The target was a DUF2158 domain-containing protein from Pseudomonadota.

Target sequence: MEEIKVGTIVQLKSGSPLMTVVLVRDNEQVVCKWFEQNKSNEDTFPKAALDIYHENSGSFVTEY

Starting antibody Fv, numbered sequentially along each chain: VH: EVQLVQSGAEVKKPGESLKISCKGSGYDFAESYMGWVRQMPGKGLEWMGDILPVANLITYSEKFKVQVTISADKSISTAYLQWSSLKASDTAMYYCARQSYYESDGVVFVPEYWGQGTLVTVSS VL: DIVMTQTPLSLSVTPGQPASISCRSSQSLLDSYGNNHLHWYLQKPGQSPQLLIYKASDRASGVPDRFSGSGSGTDFTLKISRVEAEDVGVYYCSQTYDSPYTFGQGTKVEIK

Folding the sequences together gives this model.
């Protein structure tokens, strides 16, 4: 089973922008960060709500 | 023991490039945010941005986004702040700060450990 | 950006007397878990900032109990019950609720 770690790229199973895990908590939650229109967003999600993103031939862009 | 050691003071001329460093020890450097804070002479503190080294995830304050480059080298536990062309207005003290986190039901990040500062003086 | 406003900007205190510094944010710093993302720092002359209070009211390790923080949401207060000579410097409130992180203007505390 693939492990969610700090740095893992994830997405909500229900759909969302791609997010980076920035903290893994002991209670099966992770803190994720993502950018929309150059604005940084951050929130906490249960691991069970997330899929690990596997990059395909398409590209994604980290906004600054 | 968490320690942040910054590179030494710099005296530069306008137009020159500069890269200052902050070496972190006593914690997992790659998995912690490292921030940069500017303090102009006689002024308050300004957060410039931070980096999460393992992900190369960089966040800039919009004010500084085009003025500086934040980077890190995980292999030597070192974060960098870099200018391609210094201006006199870049004269300031620059601090690095490592974020700790505190949990209860939620999580709070706090810049808790600070480097000693790097004084950058830019003058003709 | 969240604007942090401190009052007063300067404070002259007789040793042994209390001091109080106010910090107001332009929006609430209280998250849905009940944590305030508001912190207090002291920058002594010639030194780096040091964390005094985090989450509005929790003292950082090694900080004397004469320092206390209170408030929630948009209004916060740092109190020093008895000011000592080593307490001189500039005090900053700071928020880590939203990016960019921001600081108050600073409050300079001096002994008279």
């Amino acid at each position: 089973m693939e492990e969610i770690k700090v740095g893992t790229i994830v997405q909500l199973k229900s759909g969302s922008p791609l997010m980076t895990v920035v903290l893994v908590r002991d209670n099966e939650q992770v803190v994720c960060k993502w950018f929309e229109q150059n604005k940084s967003n951050e929130d906490t999600f249960p691991k069970a709500a997330l899929d690990i993103y596997h990059e395909n031939s398409g590209s994604f862009v980290t906004e600054y | 023991e968490v320690q942040l050691v910054q590179s030494g003071a710099e005296v530069k001329k306008p137009g020159e490039s500069l890269k200052i460093s902050c070496k972190g020890s006593g914690y997992d450097f790659a998995e912690s945010y490292m921030g940069w804070v500017r303090q102009m002479p006689g002024k308050g503190l300004e957060w410039m941005g931070d980096i999460l080294p393992v992900a190369n995830l960089i966040t800039y304050s919009e004010k500084f986004k085009v003025q500086v480059t934040i980077s890190a080298d995980k292999s030597i536990s070192t974060a960098y702040l870099q200018w391609s062309s210094l201006k006199a207005s870049d004269t300031a003290m620059y601090y690095c700060a490592r974020q700790s986190y505190y949990e209860s039901d939620g999580v709070v990040f706090v810049p808790e450990y600070w480097g000693q500062g790097t004084l950058v003086t830019v003058s003709s | 950006d969240i604007v942090m406003t401190q009052t007063p900007l300067s404070l002259s205190v007789t040793p042994g007397q209390p001091a109080s510094i106010s910090c107001r944010s332009s929006q609430s710093l209280l998250d849905s878990y009940g944590n305030n993302h508001l912190h207090w720092y002291l920058q002594k002359p010639g030194q780096s900032p040091q964390l005094l209070i985090y989450k509005a009211s929790d003292r950082a390790s090694g900080v004397p109990d004469r320092f206390s923080g209170s408030g929630s949401g948009t209004d916060f207060t740092l109190k020093i019950s008895r000011v000592e000579a080593e307490d001189v410097g500039v005090y900053y409130c700071s928020q880590t609720y939203d990016s960019p992180y921001t600081f108050g203007q600073g409050t300079k505390v001096e002994i008279k």

Nobody measured binding here; every structure and outcome came from a prediction model.

Round 1 tried VH Val107Met, and with it the binder's engagement with the target was predicted to be severely impaired. In CDR-H3, the valine had nestled against target Leu23, Arg25 and Val31. With methionine, the model could not place the binder reliably, so there were no new contacts to inspect. My guess is that the spot suited a compact side chain better than a long, flexible one. The starting Fv remained the working design.

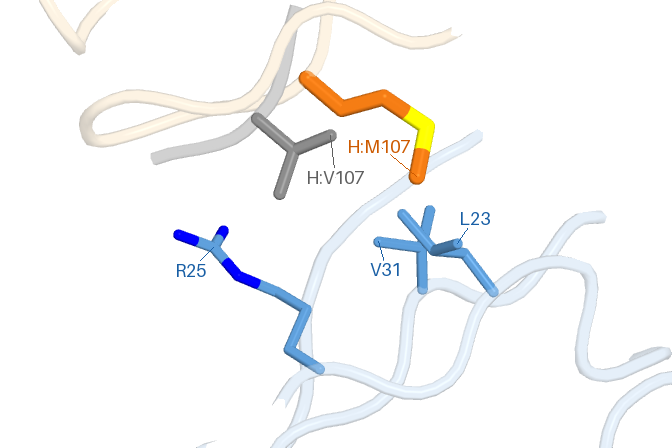
VH Val107Met, with the old side chain in gray, the new one in orange, and target Leu23, Arg25 and Val31 in blue. Each close-up shows one of several predicted models, with close polar atoms joined by dashes; only those that persist from model to model count as bonds in the text.

In round 2, the predicted effect of VH Glu31Tyr was weaker binding. This CDR-H1 glutamate had rested against target Val6. An aromatic ring might seem a better partner for valine, but the variant gave no dependable binding geometry, which left the cause unclear. The mutation was dropped.

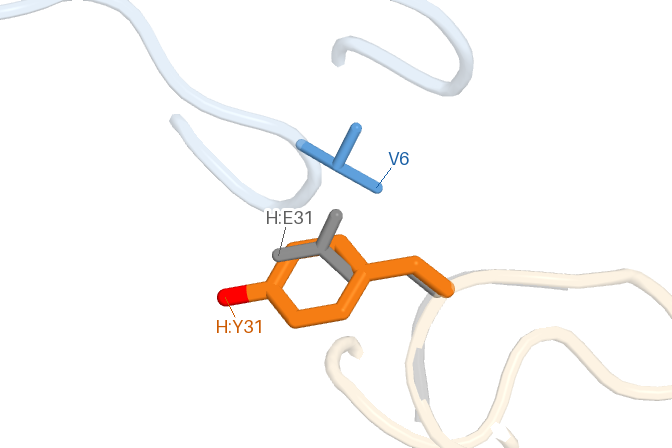
VH Glu31Tyr beside target Val6, with the variant superimposed on the earlier design's pose.

Computed for VH Ile58Lys in round 3: essentially unaltered binding. Both isoleucine and lysine only grazed target Phe35, so this CDR-H2 position was probably too peripheral for a new charge to matter. Isoleucine stayed.

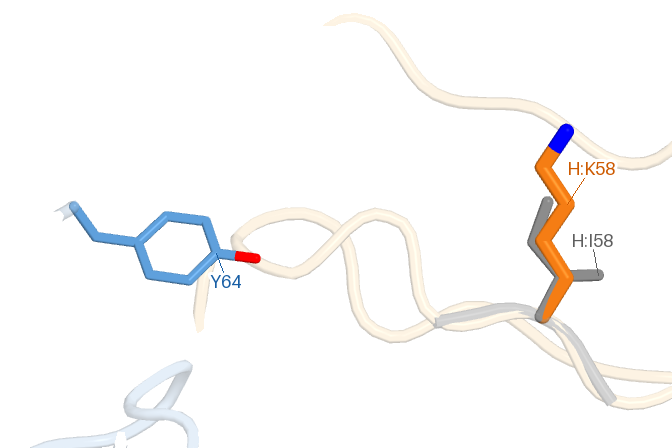
VH Ile58Lys, shown with target Tyr64.

Here's my read on round 4, VL Ser99Asp: a gain in predicted affinity. The CDR-L3 serine had only brushed target Ser40. Aspartate sat against that residue, hydrogen-bonded to it and formed a salt bridge with target Lys33. A carboxylate plausibly suited a patch offering both a hydroxyl and a positive charge. This became the working design.

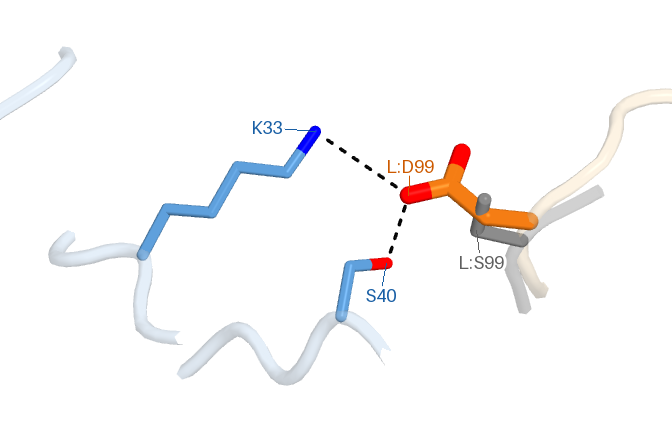
VL Ser99Asp with target Lys33 and Ser40.

When the binder took on VH Pro111Leu in round 5, its modelled engagement was impaired. Neither residue at this CDR-H3 position made sustained contact with the target, although the salt bridge from VL Asp98 to target Lys39 disappeared. Replacing proline frees the backbone, so I suspect an indirect effect through loop shape, which could depend on the surrounding residues. The working design was unchanged.

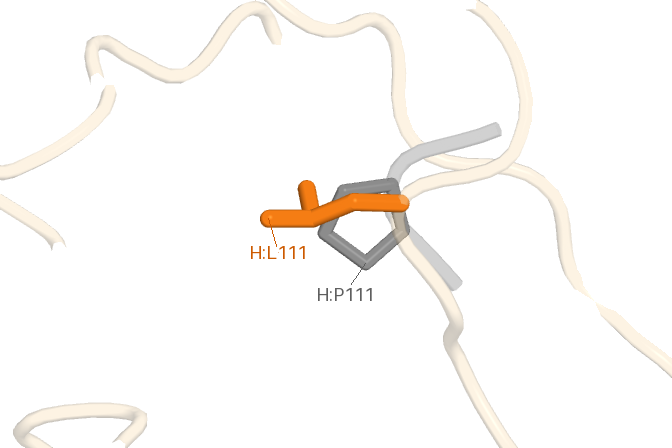
VH Pro111Leu, with no target residue near enough to draw.

The expected effect of VH Ser104Gly in round 6 was that binding got neither stronger nor weaker. This CDR-H3 residue hydrogen-bonded to target Arg25 through its backbone, and glycine did the same, which suggested that the serine hydroxyl was dispensable. The mutation was not kept.

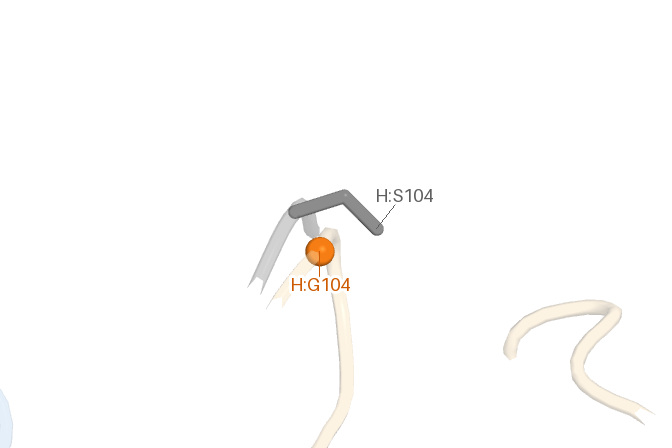
VH Ser104Gly, with no target residue within drawing range.

Computed for VL Asp98Met in round 7: about the same binding as the working design. The CDR-L3 aspartate had formed a salt bridge with target Lys39, while methionine found no lasting partner. Ion pairs often gain little over keeping both charges in water, which may have applied here. It also made the loss of this bridge a doubtful explanation for round 5. Aspartate was retained.

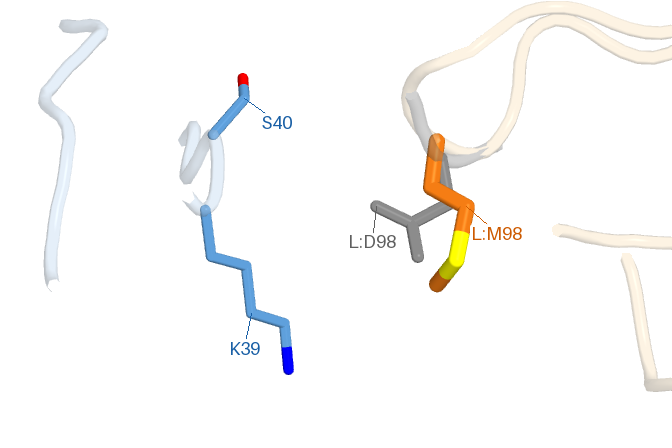
VL Asp98Met with target Lys39 and Ser40.

My read on VH Leu57Tyr in round 8 was a large loss in predicted affinity. From CDR-H2, the leucine had lain against target Thr20, Lys33 and Phe35, all on strands. The tyrosine variant had no trustworthy placement on the target. A close nonpolar fit that could not accept a larger, rigid ring would explain that, and the mutation was discarded.

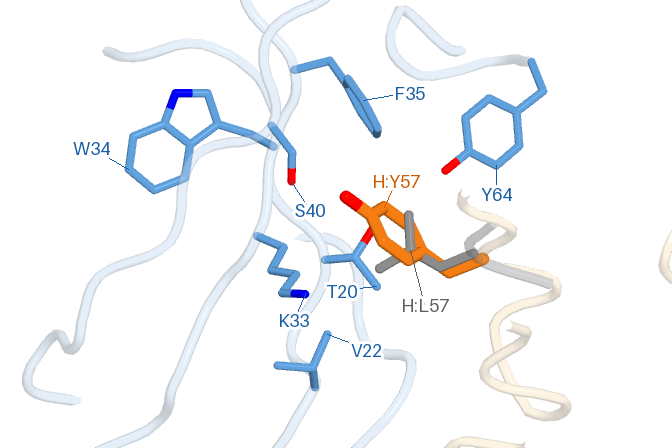
VH Leu57Tyr among target Thr20, Val22, Lys33, Trp34, Phe35, Ser40 and Tyr64.

With VH Leu57Asn in round 9, engagement was predicted to be badly impaired. Again, no reliable complex emerged. Asparagine is close to leucine in size, but its amide is a poor match for the ring of target Phe35 or the hydrocarbon stem of target Lys33. Together, the two mutations suggested that the site needed both leucine's shape and its greasiness, and leucine stayed.

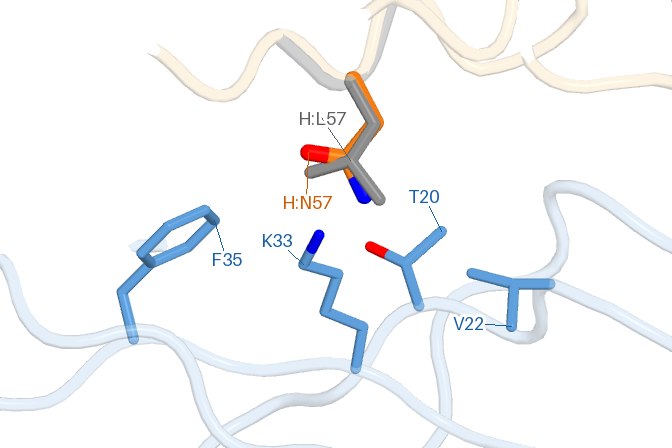
VH Leu57Asn overlaid on the earlier design's pose, with target Thr20, Val22, Lys33 and Phe35.

In round 10, the modelled effect of VH Tyr33Leu was stronger binding. The CDR-H1 tyrosine had leaned on target Val22, whereas leucine only skimmed target Lys33. The gains were elsewhere: VH Asp50 formed a salt bridge with target Lys33, VH Lys65 hydrogen-bonded to target Asn38, and VH Phe109 reached target Val22. Meanwhile, VL Asp99 lost its own bridge to that lysine. Removing the bulky ring may have let the neighbors settle differently. The working design now carried VH Tyr33Leu + VL Ser99Asp.

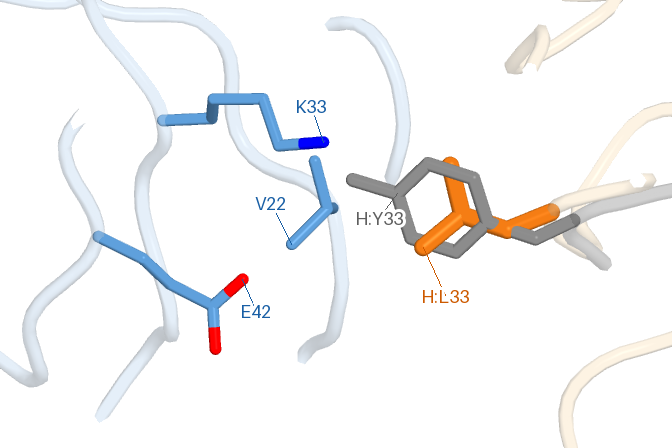
VH Tyr33Leu with target Val22, Lys33 and Glu42.

Computed for VH Val54Leu in round 11: weaker binding to the target. Both side chains contacted target Val6 from CDR-H2, so the contacts did not explain the difference. Perhaps the shorter valine simply fitted better against that target loop. It was left in place.

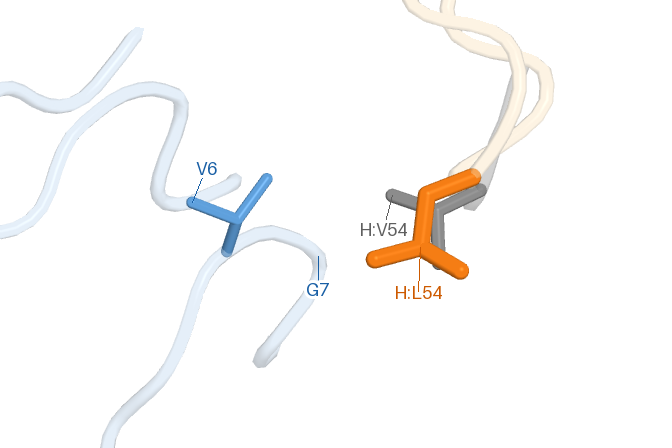
VH Val54Leu next to target Val6 and Gly7.

Round 12 repeated VH Ser104Gly on the updated working design, and my read of the prediction was no real difference in affinity. The backbone hydrogen bond to target Arg25 survived once more, as one might expect of an interaction that needs no side chain. Serine was retained.

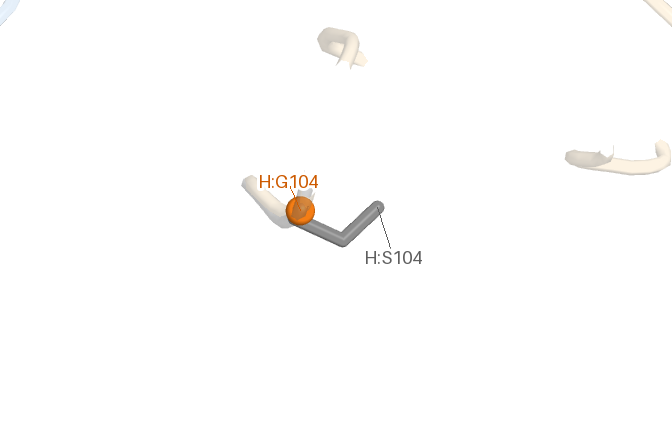
VH Ser104Gly, without any target residue close enough to show.

When the binder took on VL Tyr97Phe in round 13, its engagement was predicted to be preserved. Neither ring at this CDR-L3 position touched the target consistently, so removing the hydroxyl had no obvious interaction to disturb. The mutation was not carried forward.

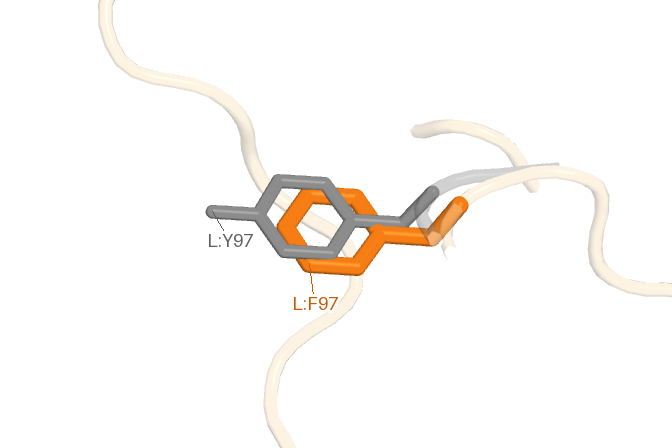
VL Tyr97Phe, with the target too distant to be drawn.

The expected effect of VH Ser104Thr in round 14 was that binding got weaker. The backbone hydrogen bond to target Arg25 persisted, so no lost contact accounted for it. Since serine and glycine were both tolerated, I would infer that threonine's beta branch sat awkwardly in this part of CDR-H3. Serine stayed again.

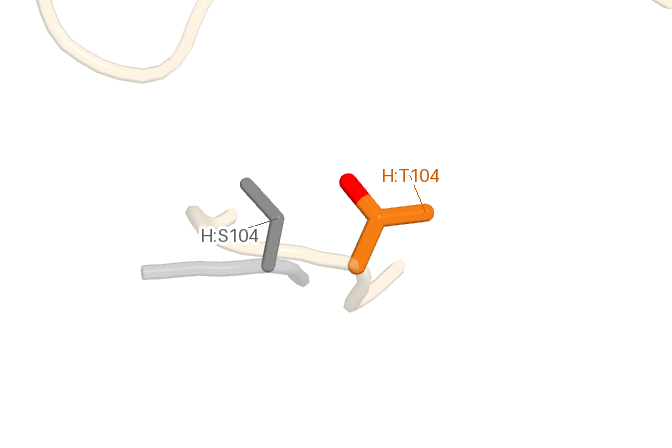
VH Ser104Thr, with no target residue close enough to appear.

Computed for VH Gly106Tyr in round 15: much weaker binding. The CDR-H3 glycine had lightly touched target Arg25, while tyrosine made only glancing contact with target Glu42, Asp43 and Thr44. Glycine permits backbone angles that other residues resist, so the ring may have distorted the loop while earning little in return. The mutation was dropped.

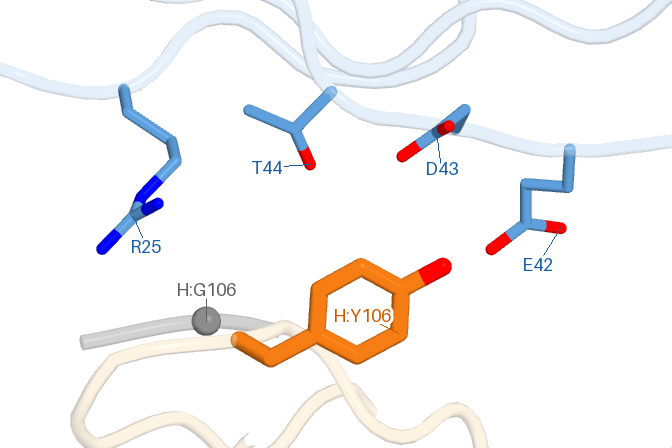
VH Gly106Tyr with target Arg25, Glu42, Asp43 and Thr44.

Here's my read on VH Pro111Leu, tried again in round 16: a large gain in predicted affinity. The position still had no stable contact with the target, but the interface shifted. VH Leu33 settled onto target Val22, VH Thr59 added packing against target Lys33, and VH Tyr101 gained a hydrogen bond to target Glu42. In exchange, VH Val107 let go of target Leu23, and VH Phe109 left target Val22 and Leu23.

The only sequence difference from round 5, where this mutation had fared worse, was VH Tyr33Leu. One plausible reading is that the altered CDR-H3 could settle favorably only once the larger VH Tyr33 was gone. This time the mutation joined the working design.

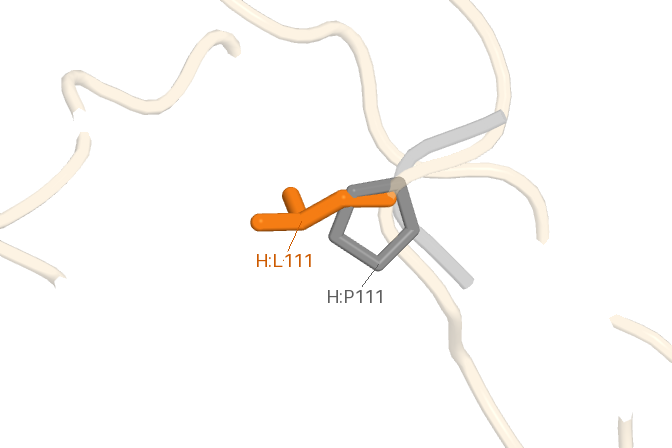
VH Pro111Leu, with no target residue in drawing range.

With VL Tyr101Thr in round 17, the binder's engagement was predicted to be impaired. The CDR-L3 tyrosine had just reached target Ser40, and threonine made no persistent contact. So faint an interaction hardly explained the result, and the ring may also have supported neighboring loops. Tyrosine was kept.

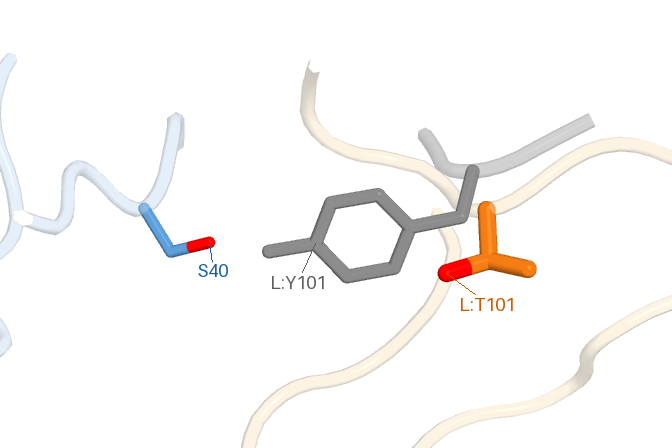
VL Tyr101Thr with target Ser40.

The best design overall was the one from round 16, VH Tyr33Leu + VH Pro111Leu + VL Ser99Asp. It was predicted to bind far better than the starting Fv, and its interface was modelled with confidence.

Final sequence: VH: EVQLVQSGAEVKKPGESLKISCKGSGYDFAESLMGWVRQMPGKGLEWMGDILPVANLITYSEKFKVQVTISADKSISTAYLQWSSLKASDTAMYYCARQSYYESDGVVFVLEYWGQGTLVTVSS VL: DIVMTQTPLSLSVTPGQPASISCRSSQSLLDSYGNNHLHWYLQKPGQSPQLLIYKASDRASGVPDRFSGSGSGTDFTLKISRVEAEDVGVYYCSQTYDDPYTFGQGTKVEIK

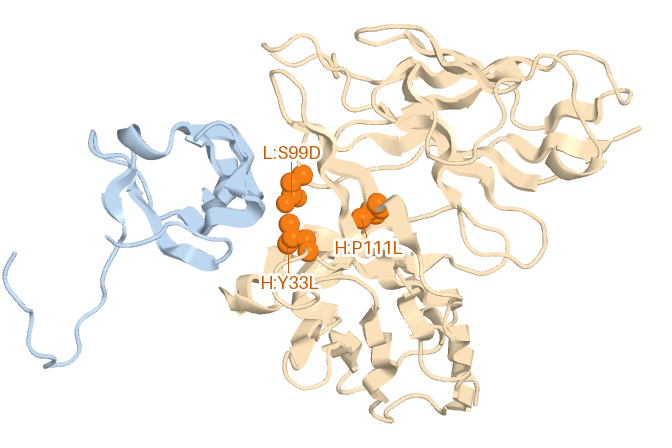
The whole final complex, with the target in pale blue, the binder in pale orange and the side chains that differ from the start as orange spheres.

For this target, the predictions favored modestly sized aliphatic side chains against the strands: VH Leu57 on target Thr20, Lys33 and Phe35, VH Val107 on target Arg25 and Val31, and VH Leu33 and Leu52 on target Val22. At target Val6, they preferred VH Glu31 and Val54 to the larger replacements tried. Leucine at VH 111 was favored only alongside VH Leu33, a good reason to retest a mutation after its background changes.

The favored design also gave the target's polar groups partners. VH Asp50 and Thr59 met target Lys33, VH Glu103 and the backbone of VH Ser104 and Asp105 held target Arg25, and VH Tyr101 bonded to target Glu42, though most of these positions were never varied. Aspartate was preferred to serine at VL 99, where it ended up hydrogen-bonding to target Ser40 and, through its backbone, target Lys39. The VL Asp98 salt bridge appeared optional.

The predictions argued most strongly against tyrosine or asparagine at VH 57, methionine at VH 107 and a bulky ring in place of VH Gly106. They also disfavored threonine in place of either VH Ser104 or VL Tyr101.